User: A tryptophan on a loop stands out in this site on an mRNA interferase from an Actinomycetota bacterium. How does the starting minibinder meet it?

Target: MTRYGAARPARPDKVERGQIWIVDFEPVLGKEMNKERPALVLSYDILNSSGWRLATVIPFSTKRMEGNELRLEVRPPLGGLRETSFAVCDYLRTISQARLMSYLGRLPAGLISEIGERVRISLEI

Starting binder: DENELLDAIIKLTIYQMANDKSEKGKKLAKKMKELQSSDEYKAALKDEAKRDEFIAKLEGLQDKFFE

Structure prediction before any mutation:
């Protein structure tokens, strides 16, 4: 087991679709429950690499939302997540890349596709 | 085209806000529509120095929606 130990993913040079980052979702109004949480970059790399320095993301929550098919469960270690988490597919947000704090890993392509489908459903498109 | 994609994302955000069916969502969707058609947005498309201010407004409307 000589491999360097459990590799923490190196911080990538570029923001890309499929990456999971800890994101600063601080509310502007400063209420309690201001939290950093994992989020999936869902935007295509044309936007991600643009001079806008924006990304569209889907946040994760550890709280189960009963009866909601739009909440996709993702279990560790997928995407670098440390806890069983639920993709909150109806909370699509566009944020400054400056809010991307720490890189966790990349989600498998199949799960990215499932999240994308749930986003489309939530937007009725 | 990154500008077309951003424009599509803003349209989706407007739809998301309006689809909430709350009075807050409807009001914010209207403000986002006004932002999308604003001279400020048109200027930011042409001048990188103006993008930070536009992005702050975009994020601010989303922050209010998700409060």
């Amino acid at each position: 087991m000589t491999r360097y130990g459990a590799a923490r993913p190196a911080r990538p040079d570029k923001v890309e679709r499929g990456q999971i980052w800890i994101v600063d979702f601080e509310p502007v109004l400063g209420k309690e429950m201001n939290k950093e949480r994992p989020a999936l970059v869902l935007s295509y790399d044309i936007l991600n690499s643009s001079g806008w320095r924006l990304a569209t993301v889907i946040p994760f929550s550890t709280k189960r939302m009963e009866g909601n098919e739009l909440r996709l469960e993702v279990r560790p270690p997928l995407g670098g997540l440390r806890e069983t988490s639920f993709a909150v597919c109806d909370y699509l947000r566009t944020i400054s890349q400056a809010r991307l704090m720490s890189y966790l890993g990349r989600l498998p392509a199949g799960l990215i596709s499932e999240i994308g489908e749930r986003v489309r459903i939530s937007l009725e498109i | 085209d990154e500008n077309e994609l951003l424009d599509a994302i803003i349209k989706l955000t407007i739809y998301q806000m309006a689809n909430d069916k709350s009075e807050k969502g409807k009001k914010l969707a209207k403000k986002m529509k006004e932002l999308q058609s604003s001279d400020e947005y048109k200027a930011a498309l042409k001048d990188e120095a103006k993008r930070d201010e536009f992005i702050a407004k975009l994020e601010g409307l989303q922050d209010k929606f998700f409060e």

Advisor: Binder helices 1, 3 and 4 surround that residue, W52. Helix 1 also reaches the target's L47 and L123, while helix 4 follows its R93 to S96 strand. All structures and binding effects here are computed, not measured. Each step is compared with the reference, the best design so far.

User: Does N19Q reduce the binder's affinity for the target?

Advisor: No, it is predicted to raise it. In helix 1, N19 only grazes the target's E124, while the longer glutamine brushes S122 and L123 too. Binder L6 also picks up target L54. These light contacts explain little, but the edit joins the reference.

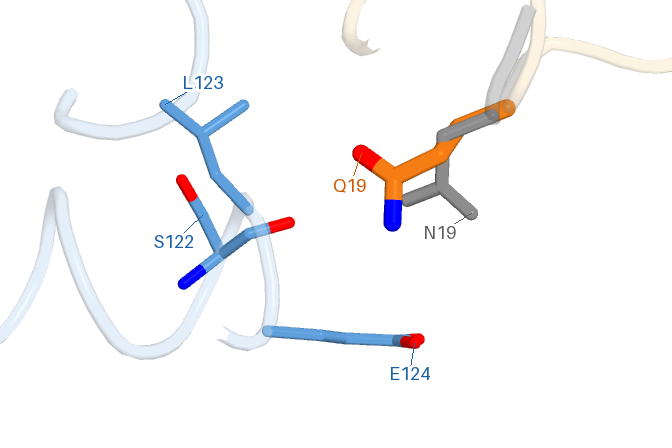
N19Q near target S122, L123 and E124, with the old side chain gray, the new one orange and the target blue. The close-ups each come from a single predicted structure, whose polar contacts are dashed; only those that persist from model to model count as bonds in the text.

User: Were the binder to carry L6V/L58M, how would it fare?

Advisor: Likely better than the reference, so both edits stay. The smaller V6 keeps leucine's contacts with target W52 and L54. In helix 4, M58 rests against target T94, which L58 hardly reaches. Flexible methionine may fill that space better, though neither edit is tested alone.

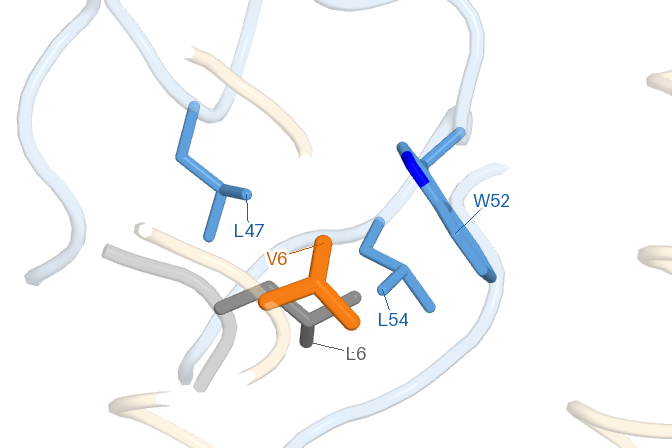
L6V beside target L47, W52 and L54.

User: True or false: Q16T/E48S makes it a weaker binder.

Advisor: True, it is predicted to become weaker. Binder Q16 hydrogen-bonds to the backbone of target L92 and leans on L123, while threonine seems too short to do either. Position 48 has no steady contact before or after, so suspicion falls on Q16T.

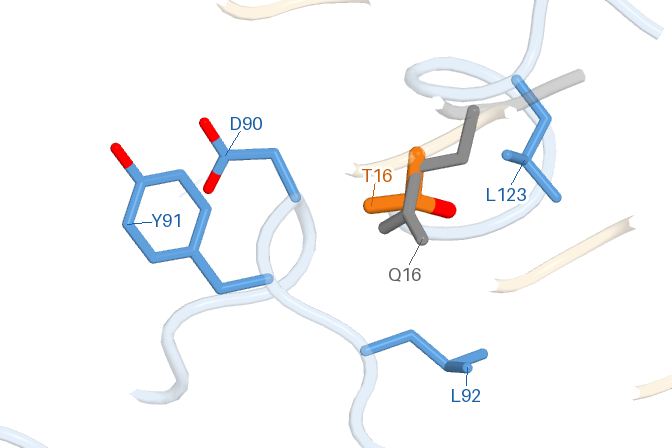
Q16T near target D90, Y91, L92 and L123.

User: Is binding impaired by Q16H/E59L?

Advisor: Yes, severely in the prediction, and the binder has no reliable placement. Besides replacing Q16, this removes helix 4's E59, which forms a salt bridge with target R99 and a hydrogen bond to the S96 backbone. Leucine can make neither, but the blame cannot be divided.

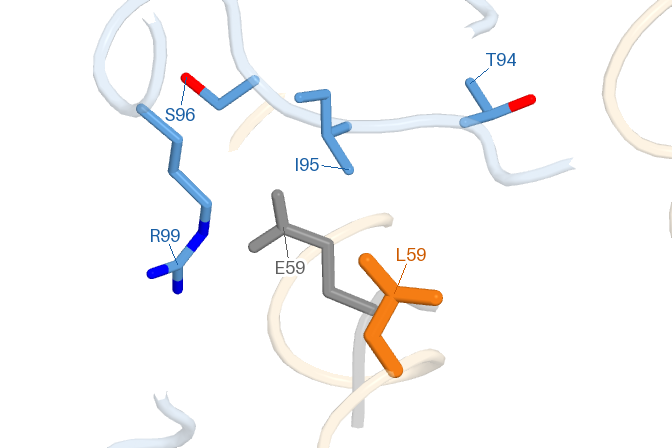
E59L, laid onto the earlier pose, near target T94, I95, S96 and R99.

User: Does L45H/Q62R reduce affinity?

Advisor: Yes, the predicted drop is large, again with no dependable pose. In the reference, helix 3's L45 lies against target W52, and helix 4's Q62 hydrogen-bonds to the target's T94 backbone. Arginine would bring positive charge near target R93 and R99, a plausible problem, though histidine may contribute.

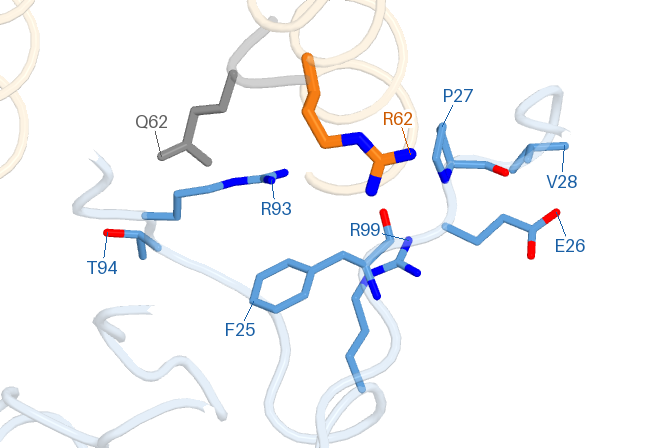
Q62R, laid onto the earlier pose, near target F25 to V28, R93, T94 and R99.

User: How would the binder fare with L5I/F66N?

Advisor: Likely far worse than the reference. Binder I5 meets target I46 and L47 just as leucine does. At the end of helix 4, N66 still touches target Y91 and R93 and even adds hydrogen bonds to both. Those may be poor compensation for the broad aromatic face of F66.

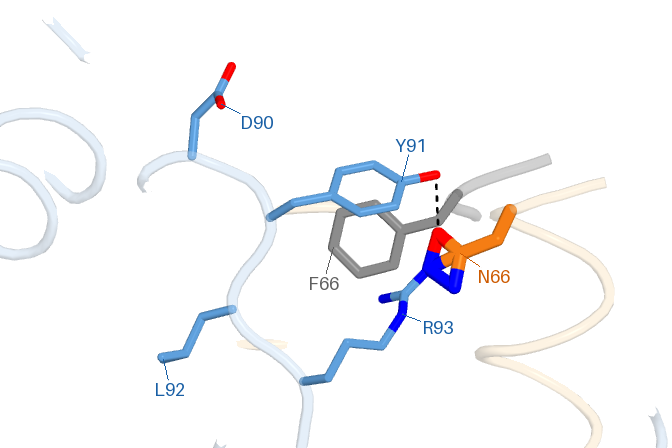
F66N beside target D90, Y91, L92 and R93.

User: True or false: E2R/V6E weakens binding.

Advisor: True, it is predicted to be much weaker, and the binder's position becomes uncertain. E2R reverses the charge of a residue lying against target S50 and W52. V6E puts a carboxylate where valine meets target W52 and L54, and burying charge there is probably costly. Either edit could be responsible.

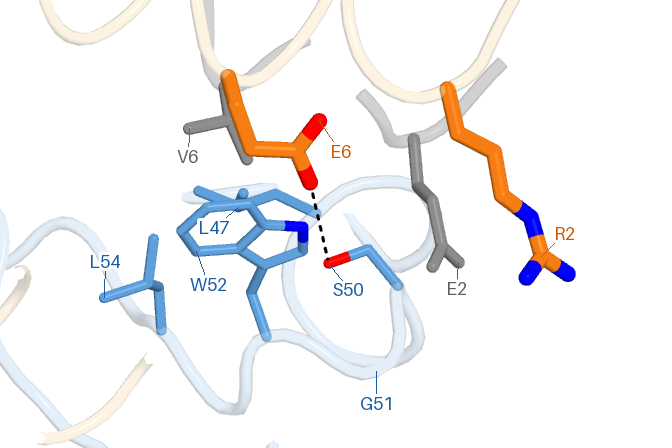
V6E and E2R near target L47, S50, G51, W52 and L54.

User: Is binding impaired by Q19Y/F66Y?

Advisor: Yes, it is predicted to suffer. Binder Y19 trades glutamine's contact with target L123 for packing and a hydrogen bond with E124. Y66 keeps target Y91 and R93 and adds a hydrogen bond to the L92 backbone. The contacts do not explain the decline.

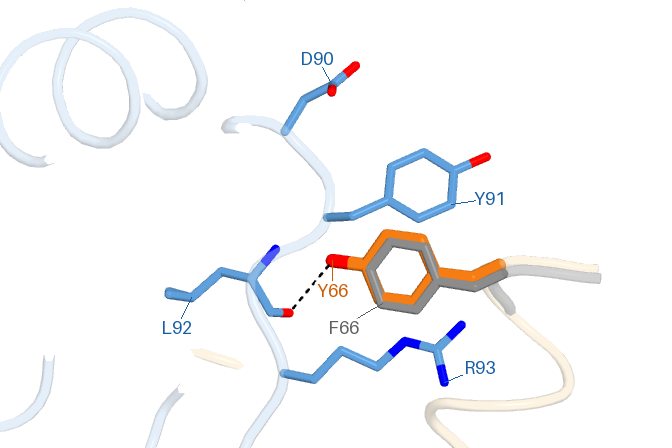
F66Y beside target D90, Y91, L92 and R93.

User: Does Y15L/D63A lower affinity?

Advisor: No, predicted affinity stays about level, and the reference is unchanged. Helix 1 loses Y15's hydrogen bond to the target's L123 backbone and most of its packing on L123 and I125. Helix 4 loses D63's salt bridge with target R93. These contacts may be worth little, or a new one between binder Q19 and target E124 may compensate.

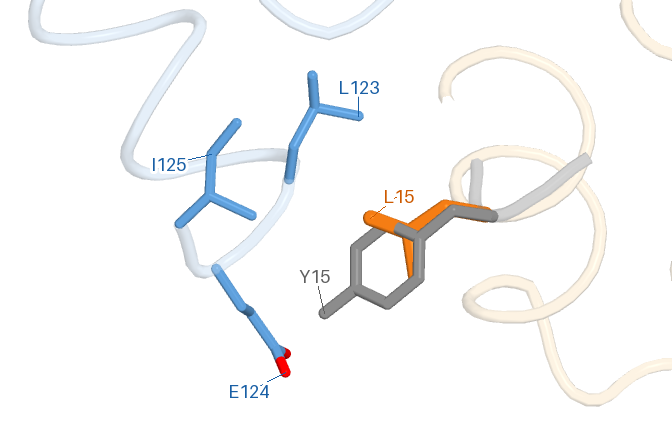
Y15L near target L123, E124 and I125.

User: Were the binder to carry V6Y/L45Y, how would it compare?

Advisor: Likely far worse. Y6 still touches target W52 and L54, but Y45 scarcely reaches W52, and binder F54 loses its contact with that ring. The added bulk may disrupt the fit around the tryptophan.

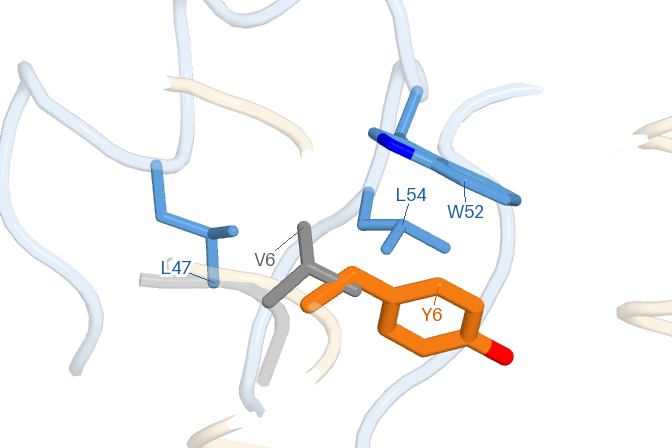
V6Y beside target L47, W52 and L54.

User: True or false: E2L/D63E gives a weaker binder.

Advisor: True, far weaker by prediction. L2 retains target S50 and W52, while E63 keeps the salt bridge to target R93 and also reaches P27. Binder N3, however, loses its hydrogen bond to W52. The start of helix 1 may be disturbed, though that hardly accounts for so large a drop.

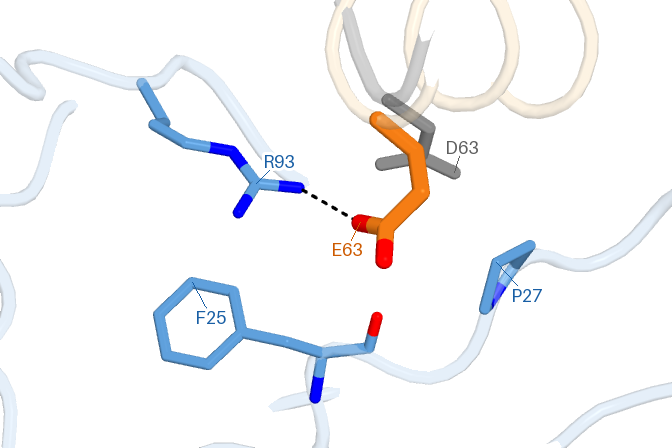
D63E near target F25, P27 and R93.

User: Is binding impaired by R51E/F66Y?

Advisor: Yes, the modelled loss is large. In helix 4, E51 touches target W52 as arginine does, and Y66 again bonds to the target's L92 backbone. Glutamate cannot offer arginine's attraction between a positive charge and an aromatic ring. Still, F66Y appears in an earlier weaker variant, so it may share the blame.

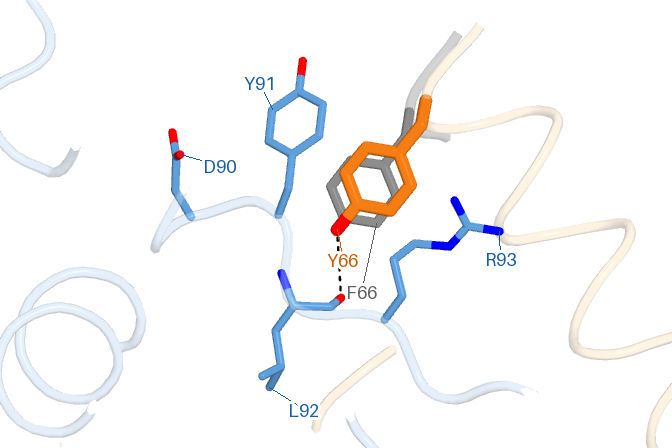
F66Y with target D90, Y91, L92 and R93.

User: Does E2H reduce affinity?

Advisor: Yes, it is predicted to. Binder E2 touches both S50 and W52 on the target loop, whereas histidine keeps only S50. The missing contact may matter, but leucine keeps it in a weaker variant too, so glutamate's charge or hydrogen bonding could also count.

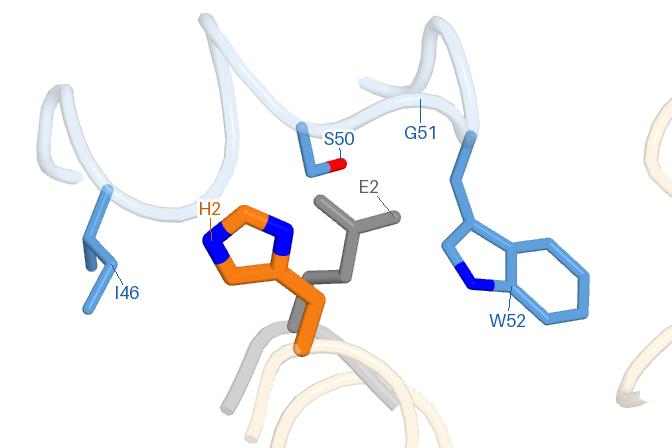
E2H near target I46, S50, G51 and W52.

User: How would a binder with I9F fare?

Advisor: Likely far worse than the reference. Helix 1's I9 sits against target L47 and T94. Phenylalanine keeps L47 but exchanges T94 for T56. Despite new contacts elsewhere, including a hydrogen bond from binder Y15 to target E124, the rigid ring seems a poor fit for this space.

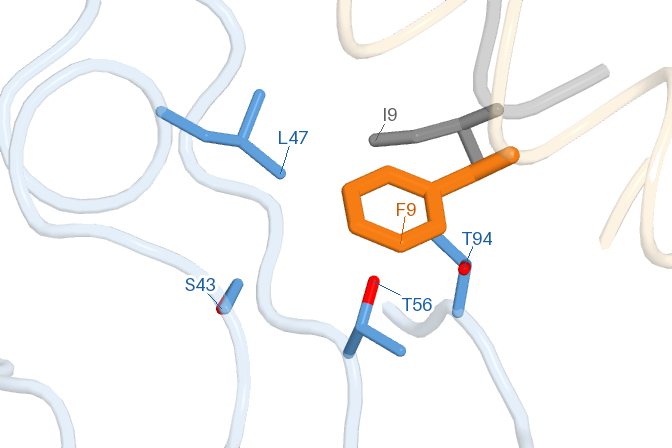
I9F among target S43, L47, T56 and T94.

User: True or false: I55F/F66W weakens the binder's hold.

Advisor: True, it is expected to weaken greatly. Binder I55 touches target W52, L54 and S96, while F55 keeps L54 and turns to T94 and I95. W66 retains target Y91 and R93. Binder Q62 loses its hydrogen bond to the T94 backbone, and E59 its contact with I95, suggesting that the larger rings unsettle helix 4 along the strand.

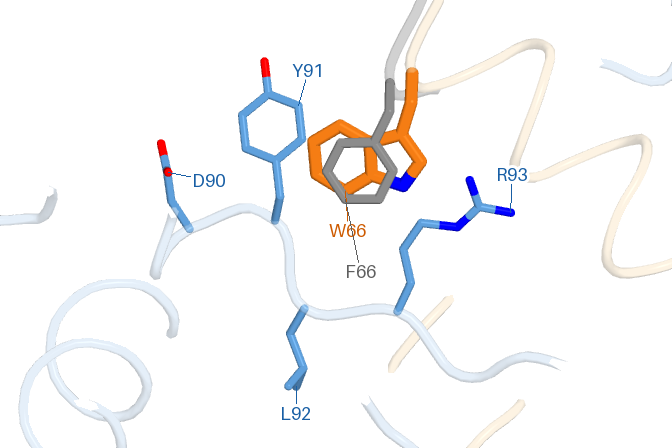
F66W beside target D90, Y91, L92 and R93.

User: Is binding impaired by L5I/L45A?

Advisor: Not at all; it is predicted to improve, and both edits are kept. I5 holds target I46 and L47, while A45 only grazes W52. Binder I9 gains target T56, and M58 gains target L54, so a small residue at 45 may let the helices settle closer. Neither edit is isolated, but the result points to F66N as the earlier trouble in L5I/F66N.

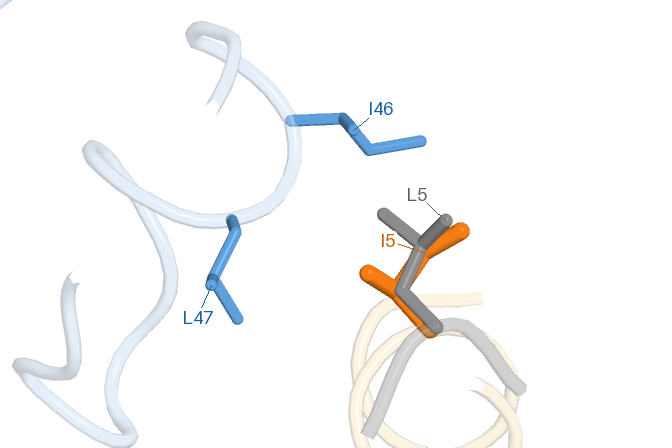
L5I beside target I46 and L47.

User: Does R51M reduce affinity?

Advisor: Yes, sharply in the prediction. Methionine still touches target W52, but the binder shifts and its I9 loses target T56. Together with the R51E variant, this suggests that contact alone is insufficient, and that arginine's charge or flat tip helps set the pose.

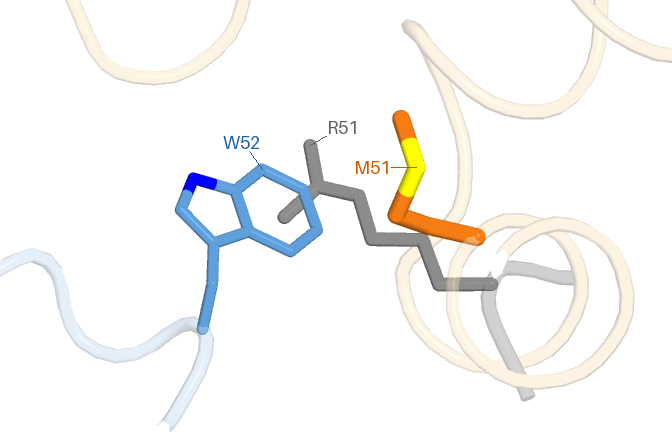
R51M beside target W52, with the old binder laid onto the new pose.

User: Which design comes out best overall?

Advisor: The one carrying L5I/L6V/N19Q/L45A/L58M. It is predicted to bind far better than the start, with a confidently modelled interface.

Final binder: DENEIVDAIIKLTIYQMAQDKSEKGKKLAKKMKELQSSDEYKAAAKDEAKRDEFIAKMEGLQDKFFE

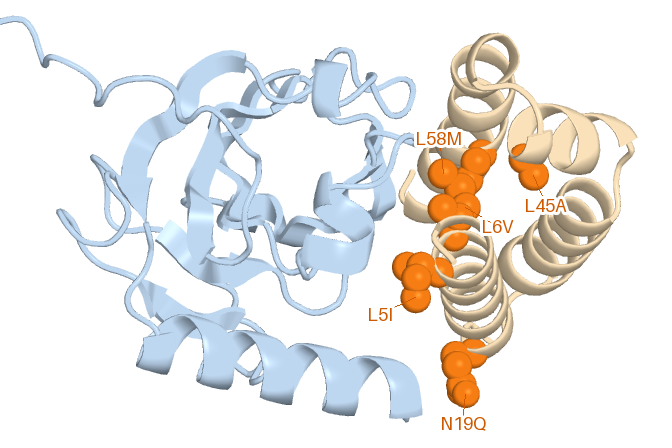
The final complex, with the target pale blue, the binder pale orange and side chains that differ from the start as orange spheres.

User: What does this target want from a binder?

Advisor: The predictions favor a close fit around target W52, supplied by binder V6, Y41, A44, R51, F54 and I55, with E2 and N3 hydrogen-bonding to that loop. Single edits support keeping glutamate at 2, arginine at 51 and isoleucine at 9. Aliphatic side chains at binder positions 5, 6 and 9, plus methionine at 58, suit the patch formed by target I46, L47, L54 and T94.

Paired edits give less certain support to binder Q16, E59 and Q62, which reach the target backbone at L92, S96 and T94, with E59 also pairing with R99. They likewise favor phenylalanine at 66 against target Y91 and R93. Glutamine is preferred at 19, while Y15 and D63 appear replaceable together.

The predictions argue against aromatic bulk at binder positions 6, 9, 45 and 55, negative charge at 6 or 51, and positive charge at 62, although only I9F among these is tested alone. Extra hydrogen bonds do not by themselves bring better predicted binding.